# A nanobody against a bacterial acylphosphatase

The target is an acylphosphatase from Betaproteobacteria, a member of a family of small enzymes that hydrolyse acyl phosphates. The site joins parts of two helices with an adjoining loop and strand segments, and offers both aliphatic and polar groups.

Target sequence: MSEAVRVLITGRVQGVGFRDAALRQACRLGVVGWVRNLVSGQVEAHIQGDNPLVMQMVDWCRQGPPGARVDELVTRPVEIESLSGFSRLPTA

Starting nanobody (VHH): EVQLVESGGGLVQAGGSLRLFCAASGFTVSSYHMAWLRQAPGKRREWVALILSDGPTSYADSVKDRFTISRDNAKNTVSLQMNSLKPEDTAIYFCARYDGASIGLWGQGTQVTVSS

Residues are numbered sequentially along each chain, without an antibody numbering scheme. Nothing here rests on measurement: every structure and every outcome is a prediction.

In the starting model, the binder's His33, in CDR1, hydrogen-bonds to the backbone of the target's Arg28 and Leu29, while its framework Trp47 rests on the target's Pro52. CDR2 and CDR3 supply the other contacts. Each design is made from the best design so far, initially the starting nanobody, and compared with it.

## CDR3 and the target's leucines

The change p.Ala101Phe replaces a CDR3 alanine whose backbone hydrogen-bonds to the backbone of the target's Gly30 and Asp50. The predicted interaction suffers greatly, and no reliable pose emerges. Where the two main chains run so close, a bulky, rigid phenyl ring is probably hard to accommodate.

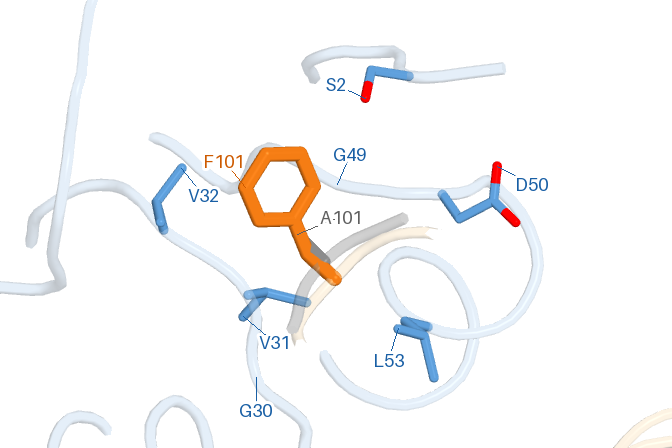
The p.Ala101Phe change near the target's Gly30, Val32 and Asp50, with the old side chain gray, the new one orange and target residues blue. Here and below, any dashes link polar atoms that lie close in one sampled model; a bond that most other predictions lack is treated as absent in the text.

Also in CDR3, p.Tyr98Arg removes a tyrosine that hydrogen-bonds to the target's Asp50 and lies against Asp50 and Leu53. With this change, the binder is predicted to hold the target far less firmly, and its placement becomes uncertain. Arginine could in principle pair with the aspartate, but it seems a poor substitute for a ring that also covers a leucine.

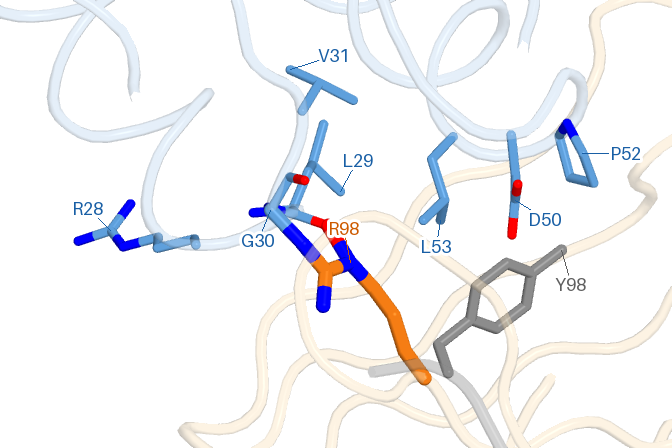
The p.Tyr98Arg change with the target's Asp50, Pro52 and Leu53.

In CDR2, p.Leu50Gly strips away a side chain that meets the target's Leu53. In this variant, the modelled interaction is greatly weakened, with no dependable binding geometry. Glycine presumably leaves a gap in the hydrophobic contact and may also loosen the binder's backbone.

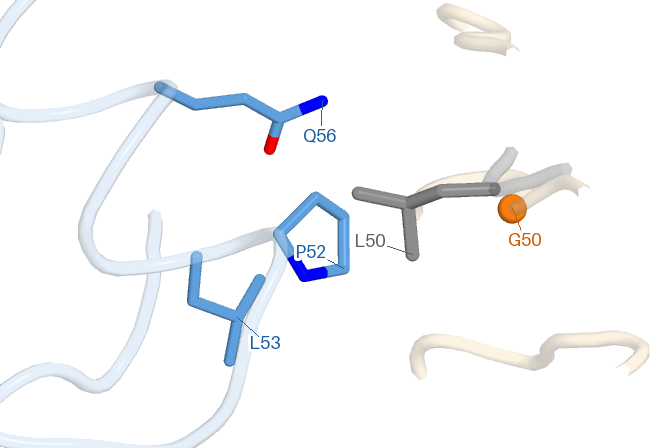
The p.Leu50Gly change opposite the target's Pro52, Leu53 and Gln56.

The change p.Ile103Tyr alters a CDR3 residue that only grazes the target's Asp50. The predicted interaction suffers severely, and the complex cannot be modelled with confidence. So light a contact does not explain the loss; the isoleucine may help to shape CDR3 itself.

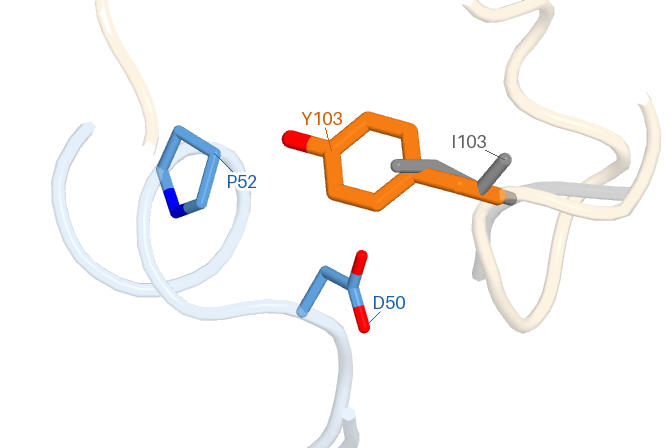
The p.Ile103Tyr variant laid onto the earlier pose, near the target's Asp50 and Pro52.

The pair p.Leu52Gln/p.Tyr98Lys replaces both the CDR2 leucine that touches the target's Leu29 and the tyrosine that spans its Asp50 and Leu53. The binder is expected to hold the target much less firmly, and it finds no convincing position. Both changes put polar, flexible groups against target leucines, but their effects cannot be separated.

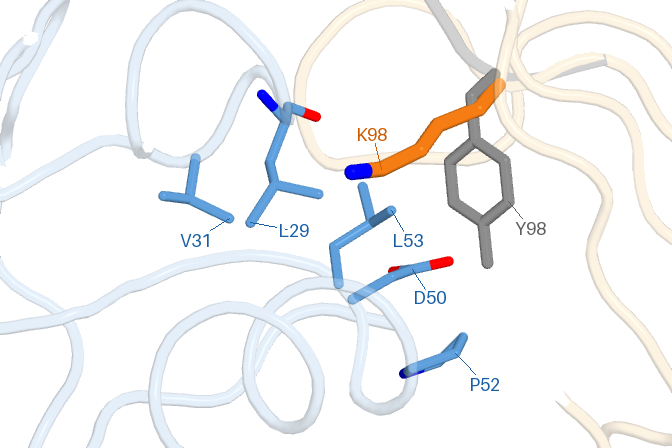
The p.Tyr98Lys change laid onto the earlier pose, with the target's Leu29, Asp50 and Leu53.

## Around the target's Gly30 and Gln56

The CDR3 change p.Gly100Glu adds a side chain where the binder lightly brushes the target's Leu29, Gly30 and Leu53. In this variant, the predicted interaction is weakened. Glutamate makes the same faint contacts and finds no charged partner. It may lose water without compensation, or disturb a backbone shape that suits glycine.

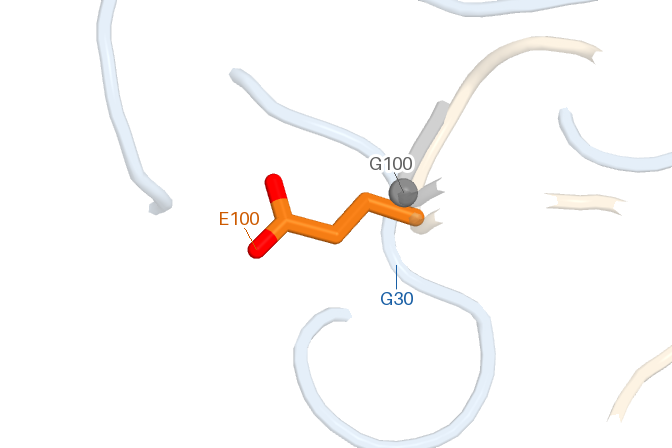
The p.Gly100Glu change beside the target's Gly30.

In CDR2, p.Ser58His replaces a serine that hydrogen-bonds to the target's Gln56. The predicted interaction benefits. Histidine keeps the hydrogen bond and also lays its ring against the glutamine, so the gain probably comes from adding contact surface while still satisfying the amide. This variant becomes the best design so far.

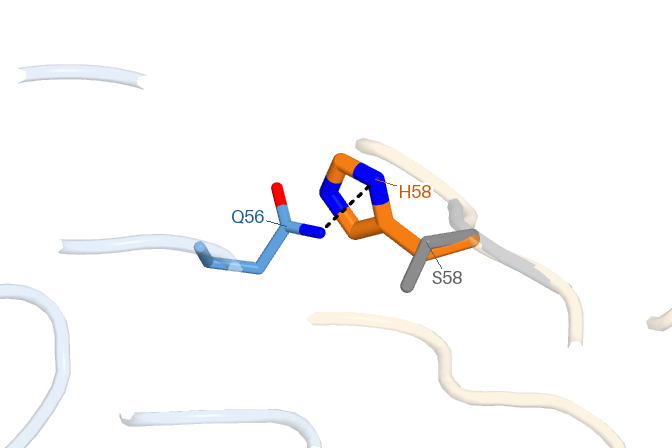
The p.Ser58His change facing the target's Gln56.

Nearby in CDR2, p.Pro56Arg exchanges a proline that makes only glancing contact with the target's Arg28. The binder is predicted to hold the target less firmly. The new arginine merely skims the target's Gln25. Losing the proline may relax the loop, and a positive charge near Arg28 may be unwelcome. The proline stays.

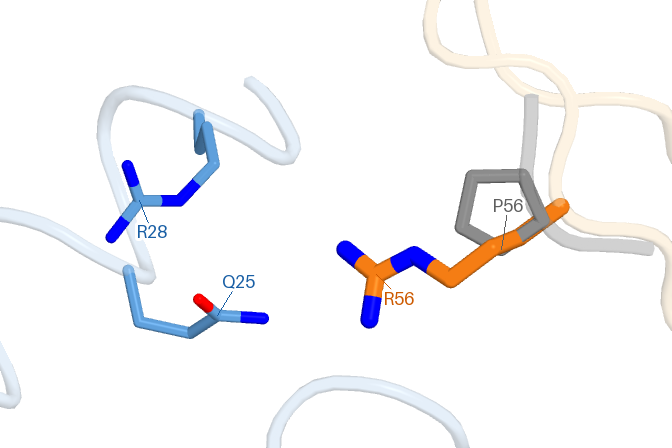
The p.Pro56Arg change with the target's Gln25 and Arg28.

The change p.Gly100Asn returns to the CDR3 glycine that lies lightly against the target's Leu29, Gly30 and Leu53. Here the computed interaction is greatly weakened. Those contacts remain faint, and the binder's Asp54 even gains packing against the target's Arg28, so the contacts do not account for the result. Since neutral asparagine and charged glutamate both lose ground, the position probably needs glycine's small size or backbone freedom.

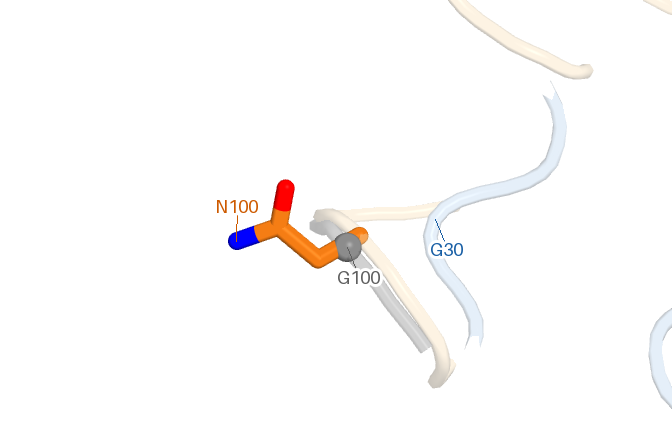
The p.Gly100Asn change beside the target's Gly30.

The pair p.His58Gln/p.Gly100His alters that glycine again, along with the histidine that bonds to and rests against the target's Gln56. The predicted interaction suffers heavily, leaving no trustworthy pose. The earlier changes at binder position 100 suggest that filling it could be enough to cause this, so the design says little about glutamine at 58.

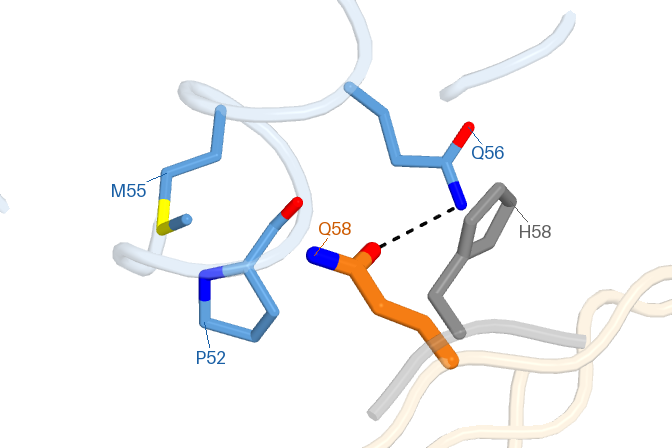
The p.His58Gln change near the target's Pro52, Met55 and Gln56.

## The target's Arg28 helix and the loop beyond it

In CDR2, p.Asp54Tyr replaces an aspartate that forms a salt bridge with the target's Arg28. With this change, the binder is predicted to hold the target more firmly. Tyrosine lies against Arg28 and hydrogen-bonds to the target's Gln25. An exposed salt bridge competes with water and often contributes little, whereas arginine offers a broad surface to an aromatic ring, which may explain the gain. This is now the best design so far.

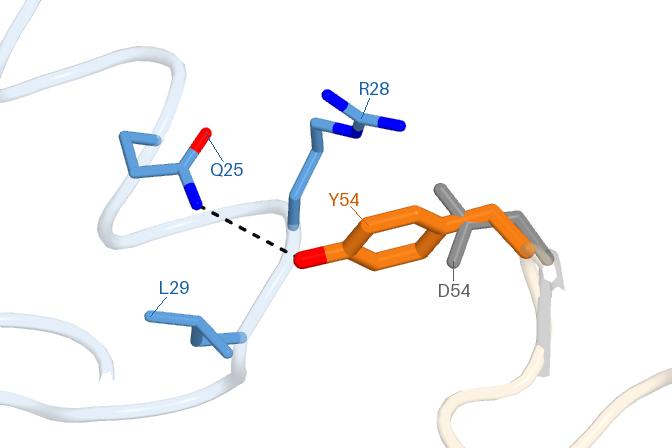
The p.Asp54Tyr change with the target's Gln25, Arg28 and Leu29.

The pair p.Tyr54Trp/p.Ala101Pro changes that tyrosine, with its contacts to the target's Gln25 and Arg28, and the CDR3 alanine whose backbone bonds to the target's Gly30 and Asp50. In this variant, the predicted interaction is strengthened. Tryptophan gives up the Gln25 bond but covers both Arg28 and Leu29. Proline, which has no amide hydrogen, loses the bond to Gly30 and nestles against it instead, keeping the backbone bond to Asp50. Broader packing, a stiffer CDR3 or both could be responsible. The two changes are carried forward together.

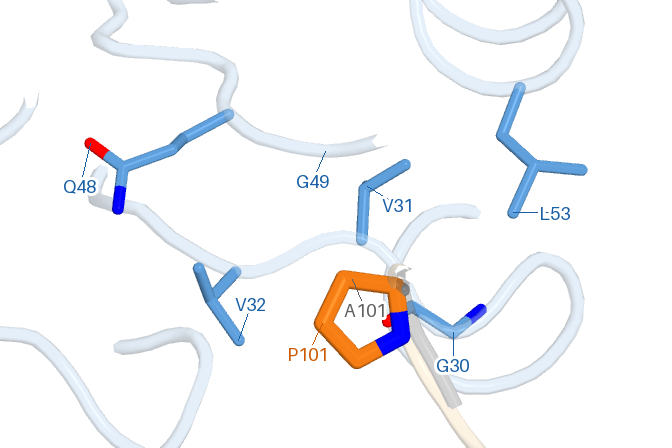
The p.Ala101Pro change with the target's Gly30, Val32, Gly49 and Leu53.

The change p.Trp54Asp puts the original residue in place of the tryptophan covering the target's Arg28 and Leu29. The modelled interaction suffers. The salt bridge to Arg28 returns, but apparently does not repay the lost packing. Tryptophan thus outranks aspartate with the binder's Pro101 present, although its merit relative to tyrosine remains open. The tryptophan is kept.

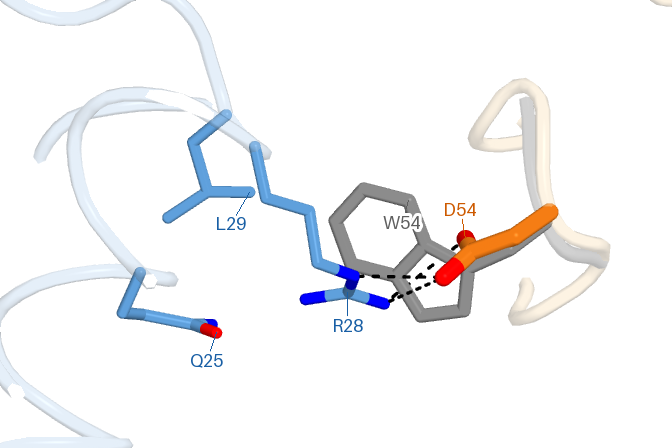
The p.Trp54Asp change with the target's Gln25, Arg28 and Leu29.

## The target's Asp50 and the helix that follows

In CDR3, p.Tyr98Gly/p.Pro101Asp replaces the tyrosine engaging the target's Asp50 and Leu53, and the proline contacting its Gly30 and Asp50. The binder is predicted to hold the target far less firmly, with no well-defined arrangement. The pair removes an aromatic contact, frees the loop and brings a negative charge near Asp50; any of these could contribute.

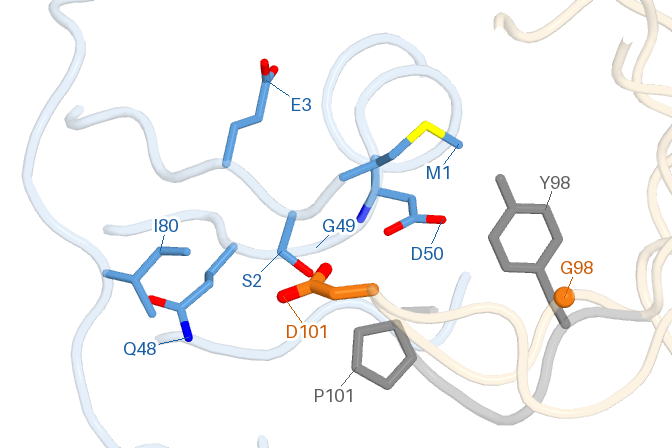
The p.Tyr98Gly/p.Pro101Asp variant laid onto the earlier pose, near the target's Gln48, Gly49 and Asp50.

The CDR2 change p.His58Glu removes the ring that contacts and hydrogen-bonds to the target's Gln56. In this variant, the predicted interaction is sharply weakened and the pose is in doubt. Serine supports a pose without any ring, so lost packing is unlikely to be the whole explanation. Glutamate's charge, or its inability to donate a hydrogen bond, may be the difficulty.

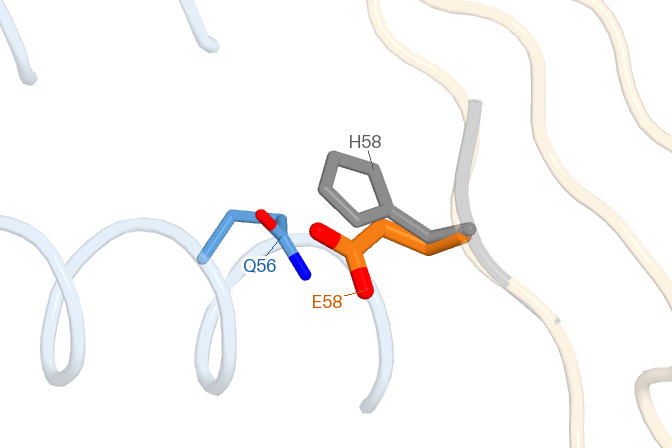
The p.His58Glu variant laid onto the earlier pose, beside the target's Gln56.

The pair p.Tyr98Asn/p.Ile103Val shortens two CDR3 residues, the tyrosine against the target's Asp50 and Leu53 and the isoleucine at the fringe of Asp50. The computed interaction suffers greatly, and no credible complex results. Asparagine is probably too short to take over the tyrosine's contacts, though the valine may share responsibility.

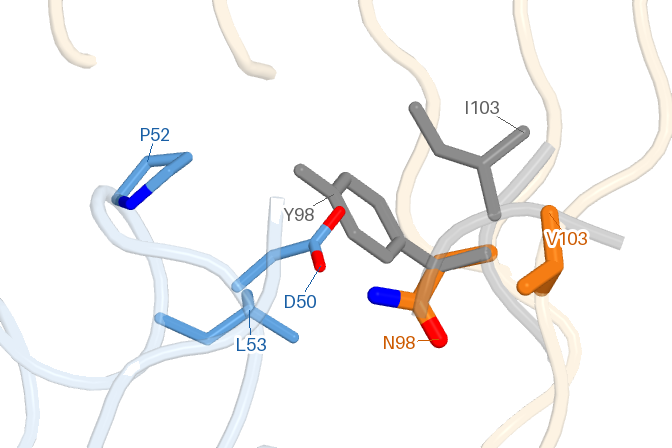
The p.Tyr98Asn/p.Ile103Val variant laid onto the earlier pose, with the target's Asp50, Pro52 and Leu53.

The change p.Ser102Ile affects a CDR3 serine in marginal contact with the target's Ser2 and Asp50. The binder is expected to hold the target about as firmly as before. Isoleucine touches the same residues just as lightly, which suggests that this side chain lies largely outside the interface. The serine is retained.

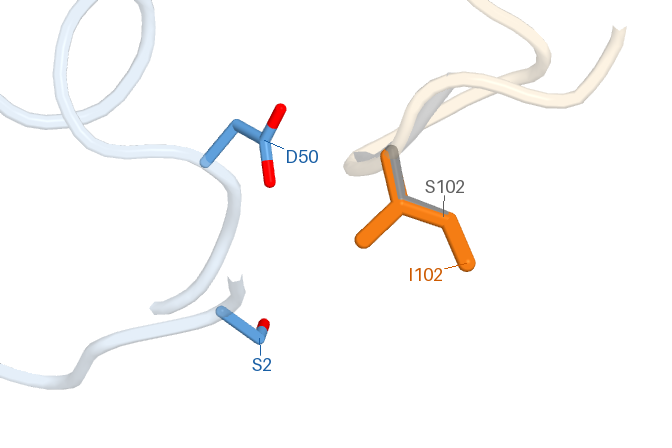
The p.Ser102Ile change near the target's Ser2 and Asp50.

Next to it, p.Pro101Arg replaces the proline that sits against the target's Gly30 and bonds to the backbone of its Asp50. In this variant, the predicted interaction is weakened. Yet arginine restores the backbone bond to Gly30, keeps the one to Asp50 and reaches the target's Val32 and Gly49. Its flexible chain seems to find room where phenylalanine does not, but these contacts may not offset the loss of proline's rigidity or the cost of placing a charge beside nonpolar groups.

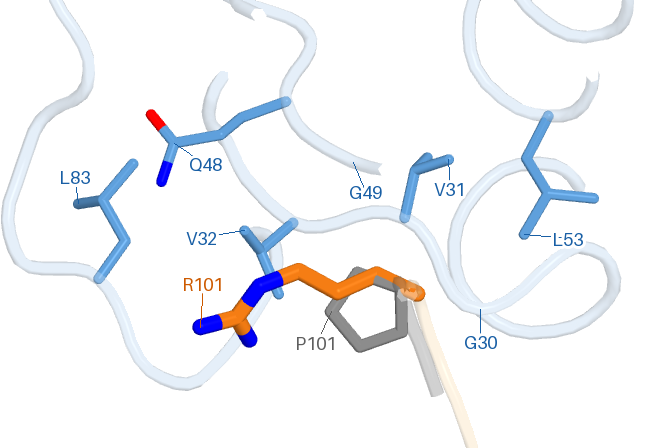
The p.Pro101Arg change with the target's Gly30, Val32, Gln48 and Gly49.

## The interface as a whole

The best design overall is p.Asp54Trp/p.Ser58His/p.Ala101Pro. It is predicted to bind far better than the starting nanobody, and its interface is modelled with confidence.

Final sequence: EVQLVESGGGLVQAGGSLRLFCAASGFTVSSYHMAWLRQAPGKRREWVALILSWGPTHYADSVKDRFTISRDNAKNTVSLQMNSLKPEDTAIYFCARYDGPSIGLWGQGTQVTVSS

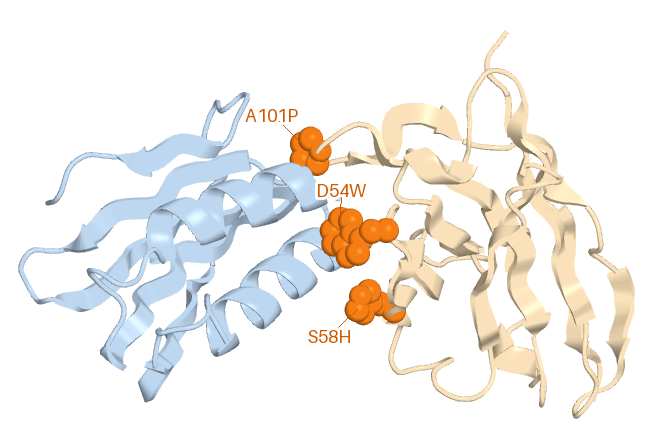
The final complex, with the target pale blue, the binder pale orange and the side chains that differ from the start as orange spheres.

The predictions favor a binder that covers the target's exposed hydrophobic residues while satisfying the polar groups beside them. The binder's Tyr98 appears central, meeting both Asp50 and Leu53 of the target, and every design that replaces it, alone or in a pair, loses its pose. Leu50 of the binder adds a nonpolar contact with the target's Leu53. The binder's Trp47 rests on the target's Pro52, and its Leu52 and His33 on Leu29, with His33 also bonding to the target backbone; none of these three is tested alone.

Around this core, the predictions favor an aromatic ring at binder position 54, over the target's Arg28, and histidine at 58, against its Gln56. Position 101 suits a compact residue that keeps the backbone bond to the target's Asp50, with proline in the best combination. The binder's Pro56, Gly100 and Ile103 are best kept despite their slight contacts, while position 102 tolerates either serine or isoleucine. The predictions argue against adding a side chain at 100, bulk at 101 or 103, or a negative charge at 58, and against giving up ring contacts at 54 or 98 for the prospect of a salt bridge.